# Substitutions in a minibinder against a GIY-YIG domain protein

The starting design is a helical minibinder of 66 residues that lies across a mostly helical surface of its target, a GIY-YIG domain-containing protein from Alphaproteobacteria. All structures and binding effects here are computed, and none is measured.

Target: MDKQSRREAIRDYKERKTRAGVYAVRCVATGDVWIAGAANVEGQKARHWFGLRMGSHTNKAIQAAWAVHGEAAMAFEIVENIEAEELTPLGLADLIKARERHWLAALGAKKAVG

Starting binder: QNYSKEQVLKGLKETNKNEKPPELKEKFSDEEAAIVIFKEEMGYDPEFKGIYEVLEEEGLFEKVFQ

Co-folded model of the target and the binder:
């Protein structure tokens, strides 16, 4: 196993093109929806599902839904991709926040994070 | 929060079982990729500090990030 090629693979992973957006965690058994915007949505399912599997998710409502209804009832989806091109970092952050607020209201949802 | 090595590795493997990132797919086992993903995506969050400590104490970061 080539240590250099493994280090390069890790670097490629770290530098992968990120995708801003708004995502949802859902419990299909209850219809509950939790929303968050993120500058990088690609890793958010892994982060949430890991916390849920360990029983350590900081959003206790999502953790409770997982415990009661099981992993098969829980779903993750991207509800909107946000184009970050031509935006400053501050402009992108403001847009993500605005789109998060939009989807919270449109879906009658709660925050997934925060 | 006290976590066993077995609990941590099980949780990591299940999280990445069917969705290993393309960048890591050919060079890392599922377990190794899960450790890379954990460090990069979750490794600095206070929420996961206990899990970080287990992986560090077991030498798994050192093994994977050589």
């Amino acid at each position: 196993m080539d240590k250099q090629s493994r280090r390069e693979a890790i670097r490629d992973y770290k530098e992968r093109k990120t995708r801003a957006g708004v995502y949802a965690v859902r419990c299909v058994a209850t219809g509950d929806v939790w929303i968050a915007g993120a500058a990088n949505v690609e890793g958010q399912k892994a982060r949430h599902w890991f916390g849920l599997r360990m029983g350590s998710h900081t959003n206790k409502a999502i953790q409770a839904a997982w415990a009661v209804h099981g992993e098969a009832a829980m779903a993750f989806e991207i509800v909107e991709n946000i184009e970050a091109e031509e935006l400053t970092p501050l402009g992108l952050a403001d847009l993500i926040k605005a789109r998060e607020r939009h989807w919270l209201a449109a879906l009658g949802a709660k925050k997934a994070v925060g | 929060q006290n976590y066993s090595k077995e609990q941590v590795l099980k949780g990591l493997k299940e999280t990445n079982k069917n969705e290993k990132p393309p960048e890591l797919k050919e060079k890392f086992s599922d377990e190794e990729a899960a450790i890379v993903i954990f460090k990069e995506e979750m490794g600095y969050d206070p929420e996961f500090k206990g899990i970080y400590e287990v992986l560090e104490e077991e030498g798994l970061f050192e093994k994977v990030f050589q």

The binder covers two target patches. Its second helix, the following loop and part of its third helix meet target R6, A9, I10 and Y13. Its first helix and the stretch from F38 to I51 surround target R47, F50, R53 and M54. Each mutant changes one binder residue in the template, the best design so far, which is initially the starting design.

## 1. K to L at position 27

Binder K27, in the second helix, rests against target S5 and A9 and makes a backbone hydrogen bond to R6. Is leucine here deleterious to binding?

Yes, the prediction is strongly deleterious, with no reliable bound arrangement. A branched, nonpolar side chain may sit poorly beside this partly polar patch, though no contacts are available to confirm that.

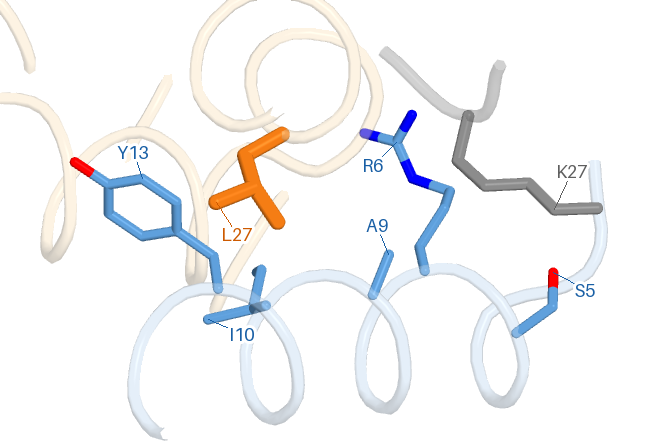
K to L at position 27, overlaid on the template's pose near target S5, R6 and A9, with the old side chain gray, the new one orange and target residues blue. Each close-up shows one of several predicted models, with close polar atoms joined by dashes; only those that persist from model to model count as bonds in the text.

## 2. F to Q at position 28

Binder F28, a loop residue, lies against target R6 and I10. Does glutamine undermine what the template does well?

Yes, predicted binding suffers badly, and the mutant cannot be placed with confidence. A polar amide is probably a poor replacement for a ring that covers isoleucine and the hydrocarbon stem of arginine.

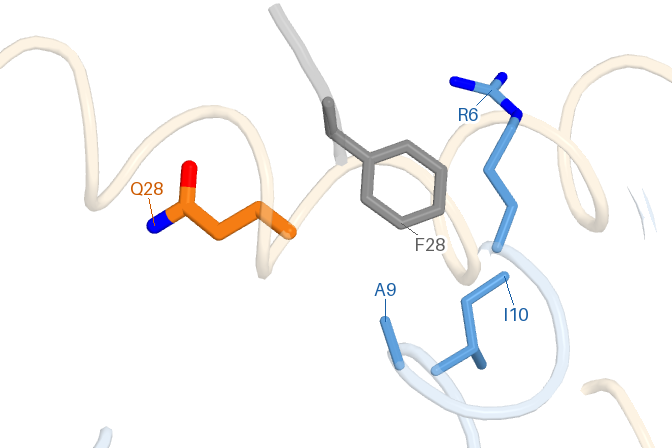
F to Q at position 28, overlaid on the template's pose near target R6, A9 and I10.

## 3. K to E at position 27

Glutamate reverses the charge of the binder lysine beside target S5, R6 and A9. Would the complex be more or less stable?

Much less stable, in the prediction, and no dependable pose emerges. The nearby target arginine might seem to invite an acid, but proximity does not guarantee a salt bridge. The cause remains unclear.

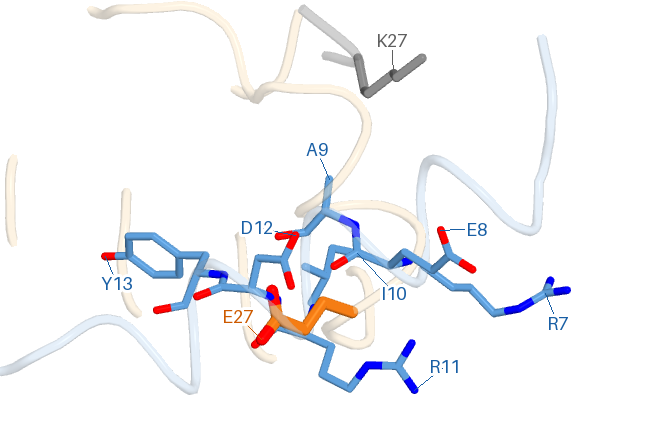
K to E at position 27, overlaid on the template's pose near target A9, I10 and D12.

## 4. E to P at position 23

Binder E23, in the second helix, touches target D12 and Y13. Is the proline mutant an upgrade or a downgrade?

A large predicted downgrade, with its placement uncertain. Proline restricts the backbone and lacks an amide hydrogen, so it may distort the segment that faces target Y13.

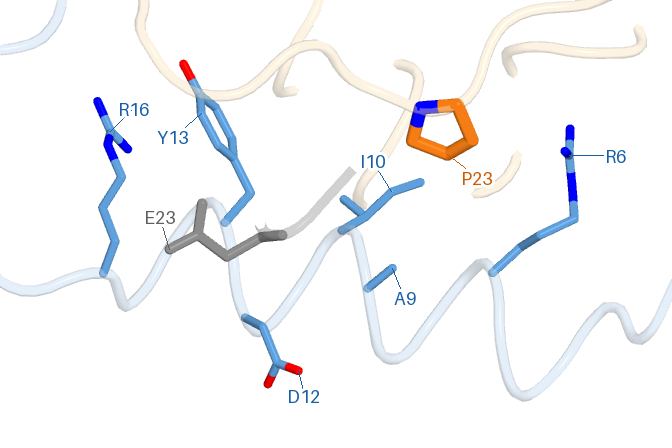
E to P at position 23, overlaid on the template's pose near target D12, Y13 and R16.

## 5. V to N at position 8

Binder V8, in the first helix, only grazes target F50 and M54. What would you expect from asparagine?

Expect much weaker binding; the model finds no convincing complex. Such slight contact hardly explains this. Valine may instead support the binder's own packing, which a polar residue with little taste for helices could disturb.

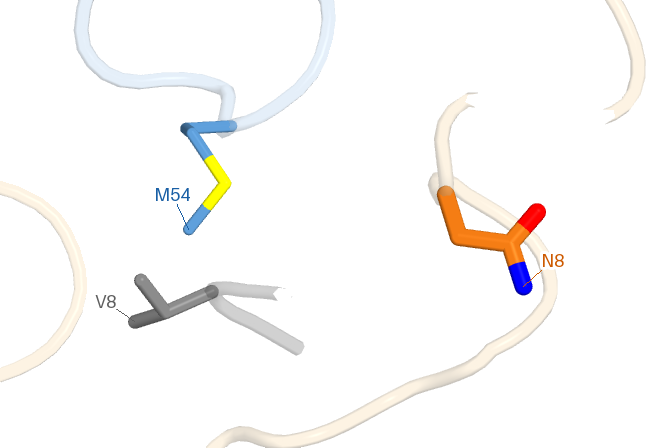
V to N at position 8, overlaid on the template's pose near target M54.

## 6. L to N at position 24

Binder L24, in the second helix, nestles against target A9 and Y13. Suppose asparagine replaces it: would that be an upgrade?

No, it is a severe predicted downgrade, without a trustworthy pose. A methyl group and an aromatic ring probably need a nonpolar partner, and an amide is costly to bury between them.

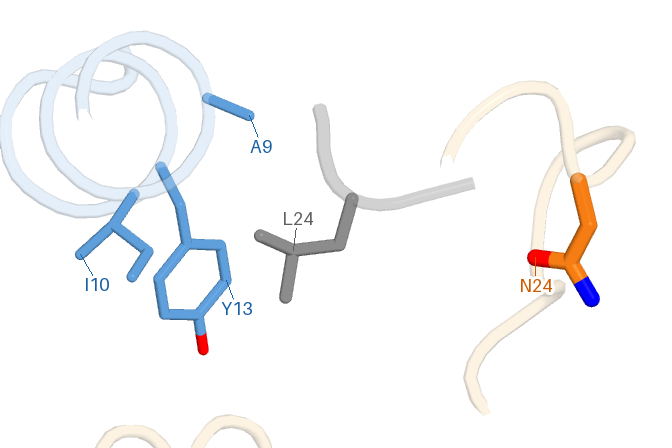
L to N at position 24, overlaid on the template's pose near target A9, I10 and Y13.

## 7. E to I at position 14

Binder E14, in the first helix, leans on target R53 and makes a backbone hydrogen bond to it. Is isoleucine deleterious?

No, it is predicted to be about neutral, and the template stays. I14 makes no lasting target contact, while binder T15 loses target A46 and binder I37 loses target Y13. The contact from position 14 seems dispensable.

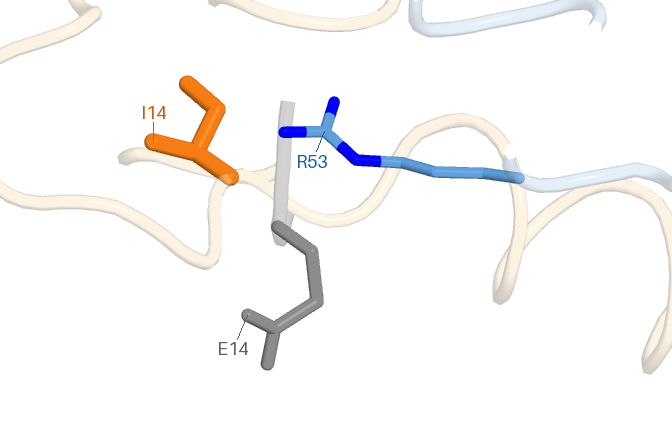
E to I at position 14, with target R53.

## 8. F to N at position 28

Asparagine puts a short amide where the binder's ring covers target R6 and I10. Does it undermine the template's binding?

Yes, heavily, according to the prediction, and the docking becomes unreliable. Two amides of different lengths now fare alike, which suggests a need for nonpolar surface here.

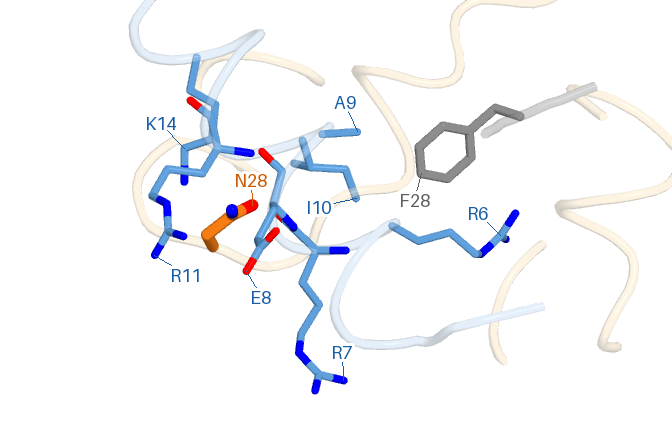
F to N at position 28, overlaid on the template's pose near target R6, A9 and I10.

## 9. F to A at position 38

Binder F38, in the third helix, sits against target F50. With alanine, would the complex be more or less stable?

Far less stable, as modelled. A38 has no persistent target contact, binder F48 also loses target F50, and binder I37 loses target Y13. New contacts from binder Y3, V8 and T15 do not compensate. Removing the ring probably hollows out the hydrophobic cluster around target F50.

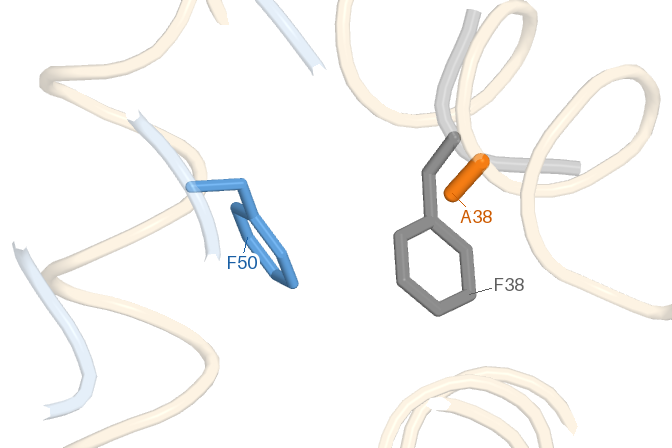
F to A at position 38, with target F50.

## 10. Q to T at position 7

Binder Q7, in the first helix, brushes target M54. Is threonine an upgrade or a downgrade?

Neither; predicted binding moves sideways, and the substitution is not kept. T7 settles against target M54, but this extra contact at the rim appears to be worth little.

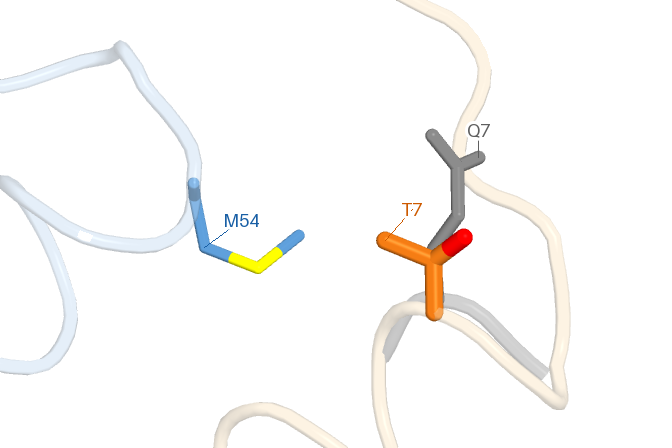
Q to T at position 7, with target M54.

## 11. F to D at position 48

Binder F48, in a loop, covers target R47, F50 and G51. What would you expect from aspartate?

Expect weaker binding. D48 forms a salt bridge with target R47, but binder E47 loses its own bridge to that arginine. Binder M42 also loses target F50, and binder T15 its hydrogen bond to target R53. The mutant apparently trades one bridge for another while giving up broad aromatic packing.

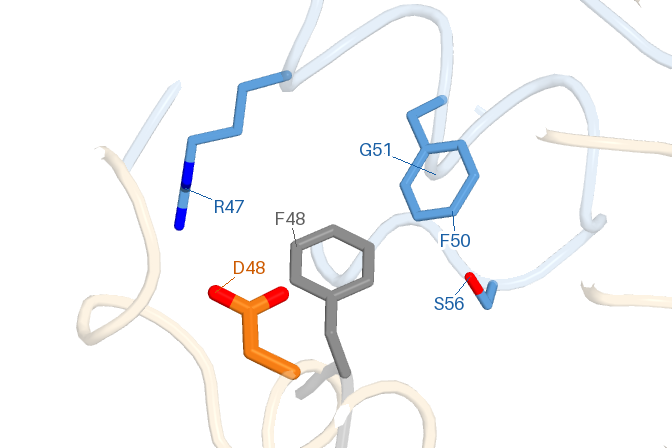
F to D at position 48, with target R47, F50 and G51.

## 12. I to Q at position 51

Binder I51, in the fourth helix, contacts target F50 and M54. Suppose glutamine goes in: would that be an upgrade?

Yes, a large predicted upgrade, and this mutant becomes the template. Q51 still touches both residues, binder E14 gains a salt bridge with target R53, and binder I37 loses target Y13. These changes do not fully explain the gain. Glutamine may suit the edge of the hydrophobic patch, packing with its stem while its amide stays near water or target S56.

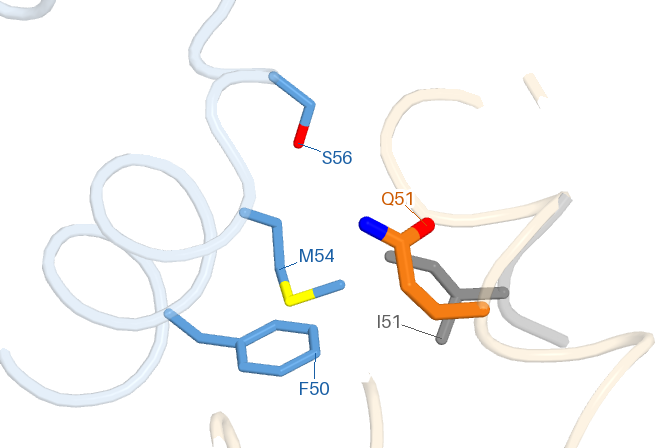
I to Q at position 51, with target F50, M54 and S56.

## 13. F to W at position 28

On the template carrying Q51, binder F28 still lies against target R6 and I10. Is tryptophan deleterious?

Yes, predicted binding falls. W28 keeps both contacts and reaches target A9, and binder L24 and V36 each gain a contact. However, binder K27 loses its packing against target R6 and A9 and its backbone hydrogen bond to R6. The larger ring probably crowds its neighbor, so size seems to matter along with hydrophobicity.

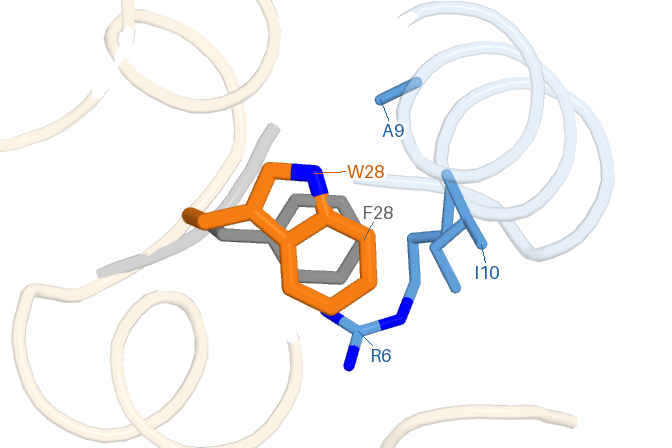
F to W at position 28, with target R6, A9 and I10.

## 14. V to I at position 8

Binder V8 lies at the fringe of target F50 and M54. Does isoleucine undermine the template?

No, it keeps pace in the prediction, though valine is retained. I8 touches the same residues just as lightly. Set beside asparagine, this suggests that nonpolar character matters more here than exact size.

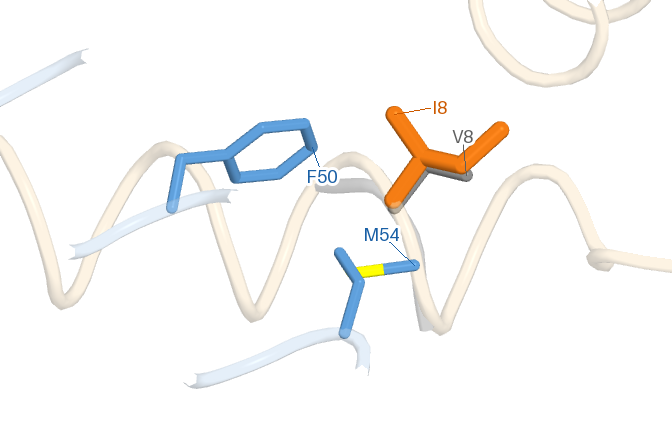
V to I at position 8, with target F50 and M54.

## 15. D to Y at position 45

Binder D45, in the loop after the third helix, forms a salt bridge with target R47. With tyrosine, would the complex be more or less stable?

More stable, by prediction, and Y45 joins Q51 in the template. Tyrosine lies against target R47 and hydrogen-bonds to target Q44. Binder E41 gains packing on target Y13, while binder E14 loses its bridge to target R53. Since binder E47 already pairs with target R47, a ring may offer that arginine more than a second acid does.

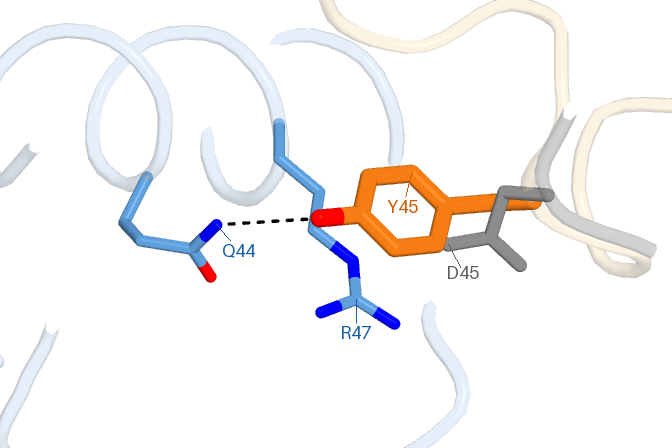
D to Y at position 45, with target Q44 and R47.

## 16. E to M at position 23

Binder E23 now touches target D12, Y13 and R16. Is methionine an upgrade or a downgrade?

Neither, as computed, so the template is unchanged. M23 keeps all three contacts, and binder L24 takes over target A9 from binder K27. The charge seems unnecessary, consistent with proline's trouble lying in the backbone.

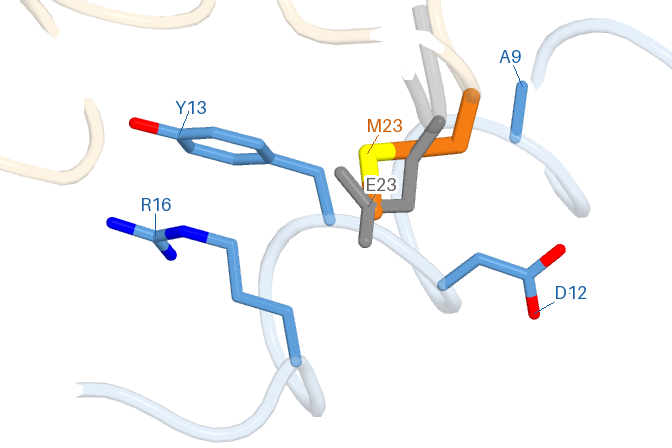
E to M at position 23, with target D12, Y13 and R16.

## 17. Q to E at position 7

Binder Q7 makes only glancing contact with target M54. What would you expect from glutamate?

Expect roughly unchanged binding, and the template keeps glutamine. E7 remains peripheral. Binder E14 regains its bridge to target R53 and binder V36 reaches target Y13, without evident benefit. Position 7 appears tolerant.

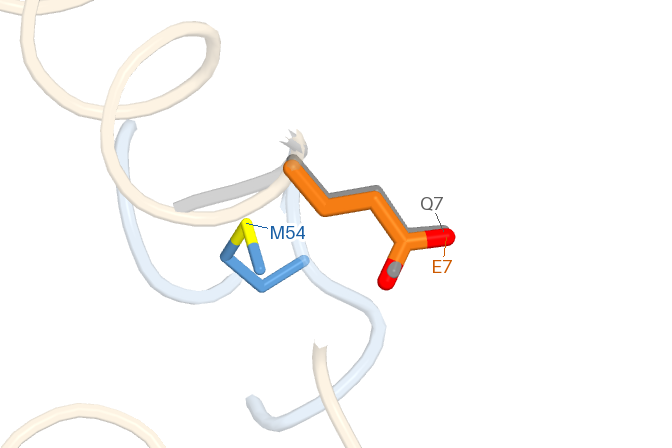
Q to E at position 7, with target M54.

## 18. F to N at position 48

Binder F48 spans target R47, F50 and G51. Suppose asparagine takes its place: would that be an upgrade?

No, it is a predicted downgrade. N48 holds only target F50. Contacts shift elsewhere: binder E47 gains a backbone hydrogen bond to target S56, for example, while binder E19 loses a bridge to target K45. As with aspartate, a short polar side chain seems unable to replace the ring's coverage.

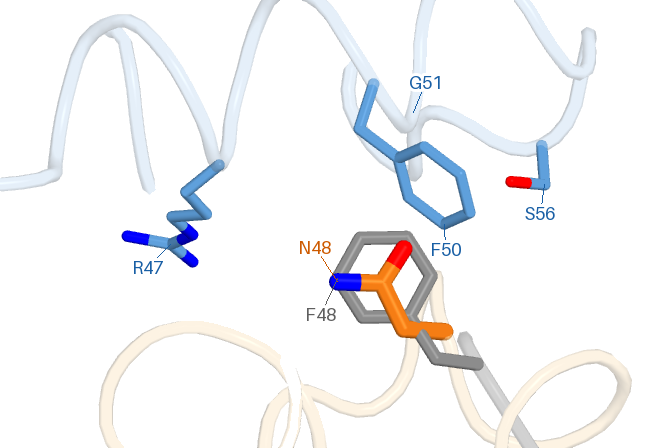
F to N at position 48, with target R47, F50 and G51.

## 19. K to G at position 27

Binder K27 rests along target S5, R6 and A9, with a backbone hydrogen bond to R6. Is glycine deleterious?

No, the prediction is about neutral, and the template stands. G27 preserves the hydrogen bond, and binder F28 picks up target A9. The lysine side chain therefore looks dispensable in this template. Leucine and glutamate may have introduced something unfavorable, or the starting design they were made in may be less forgiving.

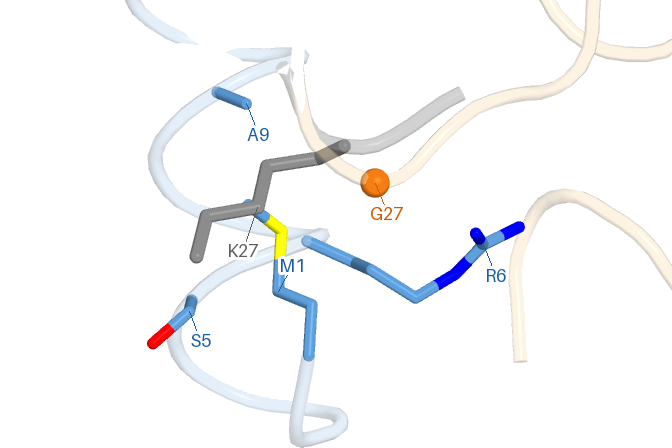
K to G at position 27, with target S5, R6 and A9.

## What this target wants from a binder

The best design carries two substitutions, I to Q at position 51 and D to Y at position 45. It is predicted to bind far better than the start, with a confidently modelled interface in which binder Q51 touches target F50 and hydrogen-bonds to target S56.

Final binder: QNYSKEQVLKGLKETNKNEKPPELKEKFSDEEAAIVIFKEEMGYYPEFKGQYEVLEEEGLFEKVFQ

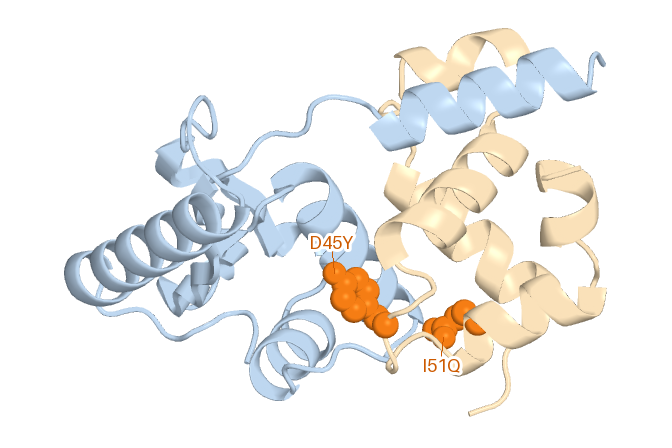
The final complex, with the target pale blue, the binder pale orange and the side chains that differ from the start as orange spheres.

The predictions favor nonpolar coverage of both target patches. On the first, binder position 24 suits leucine against target Y13, and position 28 suits phenylalanine against target R6 and I10. On the second, binder F38 and F48 enclose target F50, with a branched nonpolar residue nearby at position 8.

Around that second patch, the predictions favor side chains that can both pack and hydrogen-bond: glutamine at binder position 51, and tyrosine at 45 against target R47 and Q44. Binder positions 7 and 14 appear permissive, 23 accepts methionine, and 27 can keep its backbone hydrogen bond without a side chain.

The substitutions to avoid, on these predictions, are small or polar residues at binder positions 8, 24, 28, 38 and 48, tryptophan at 28, proline at 23, and leucine or glutamate at 27. A new salt bridge is unlikely to repay the loss of a well-seated aromatic ring.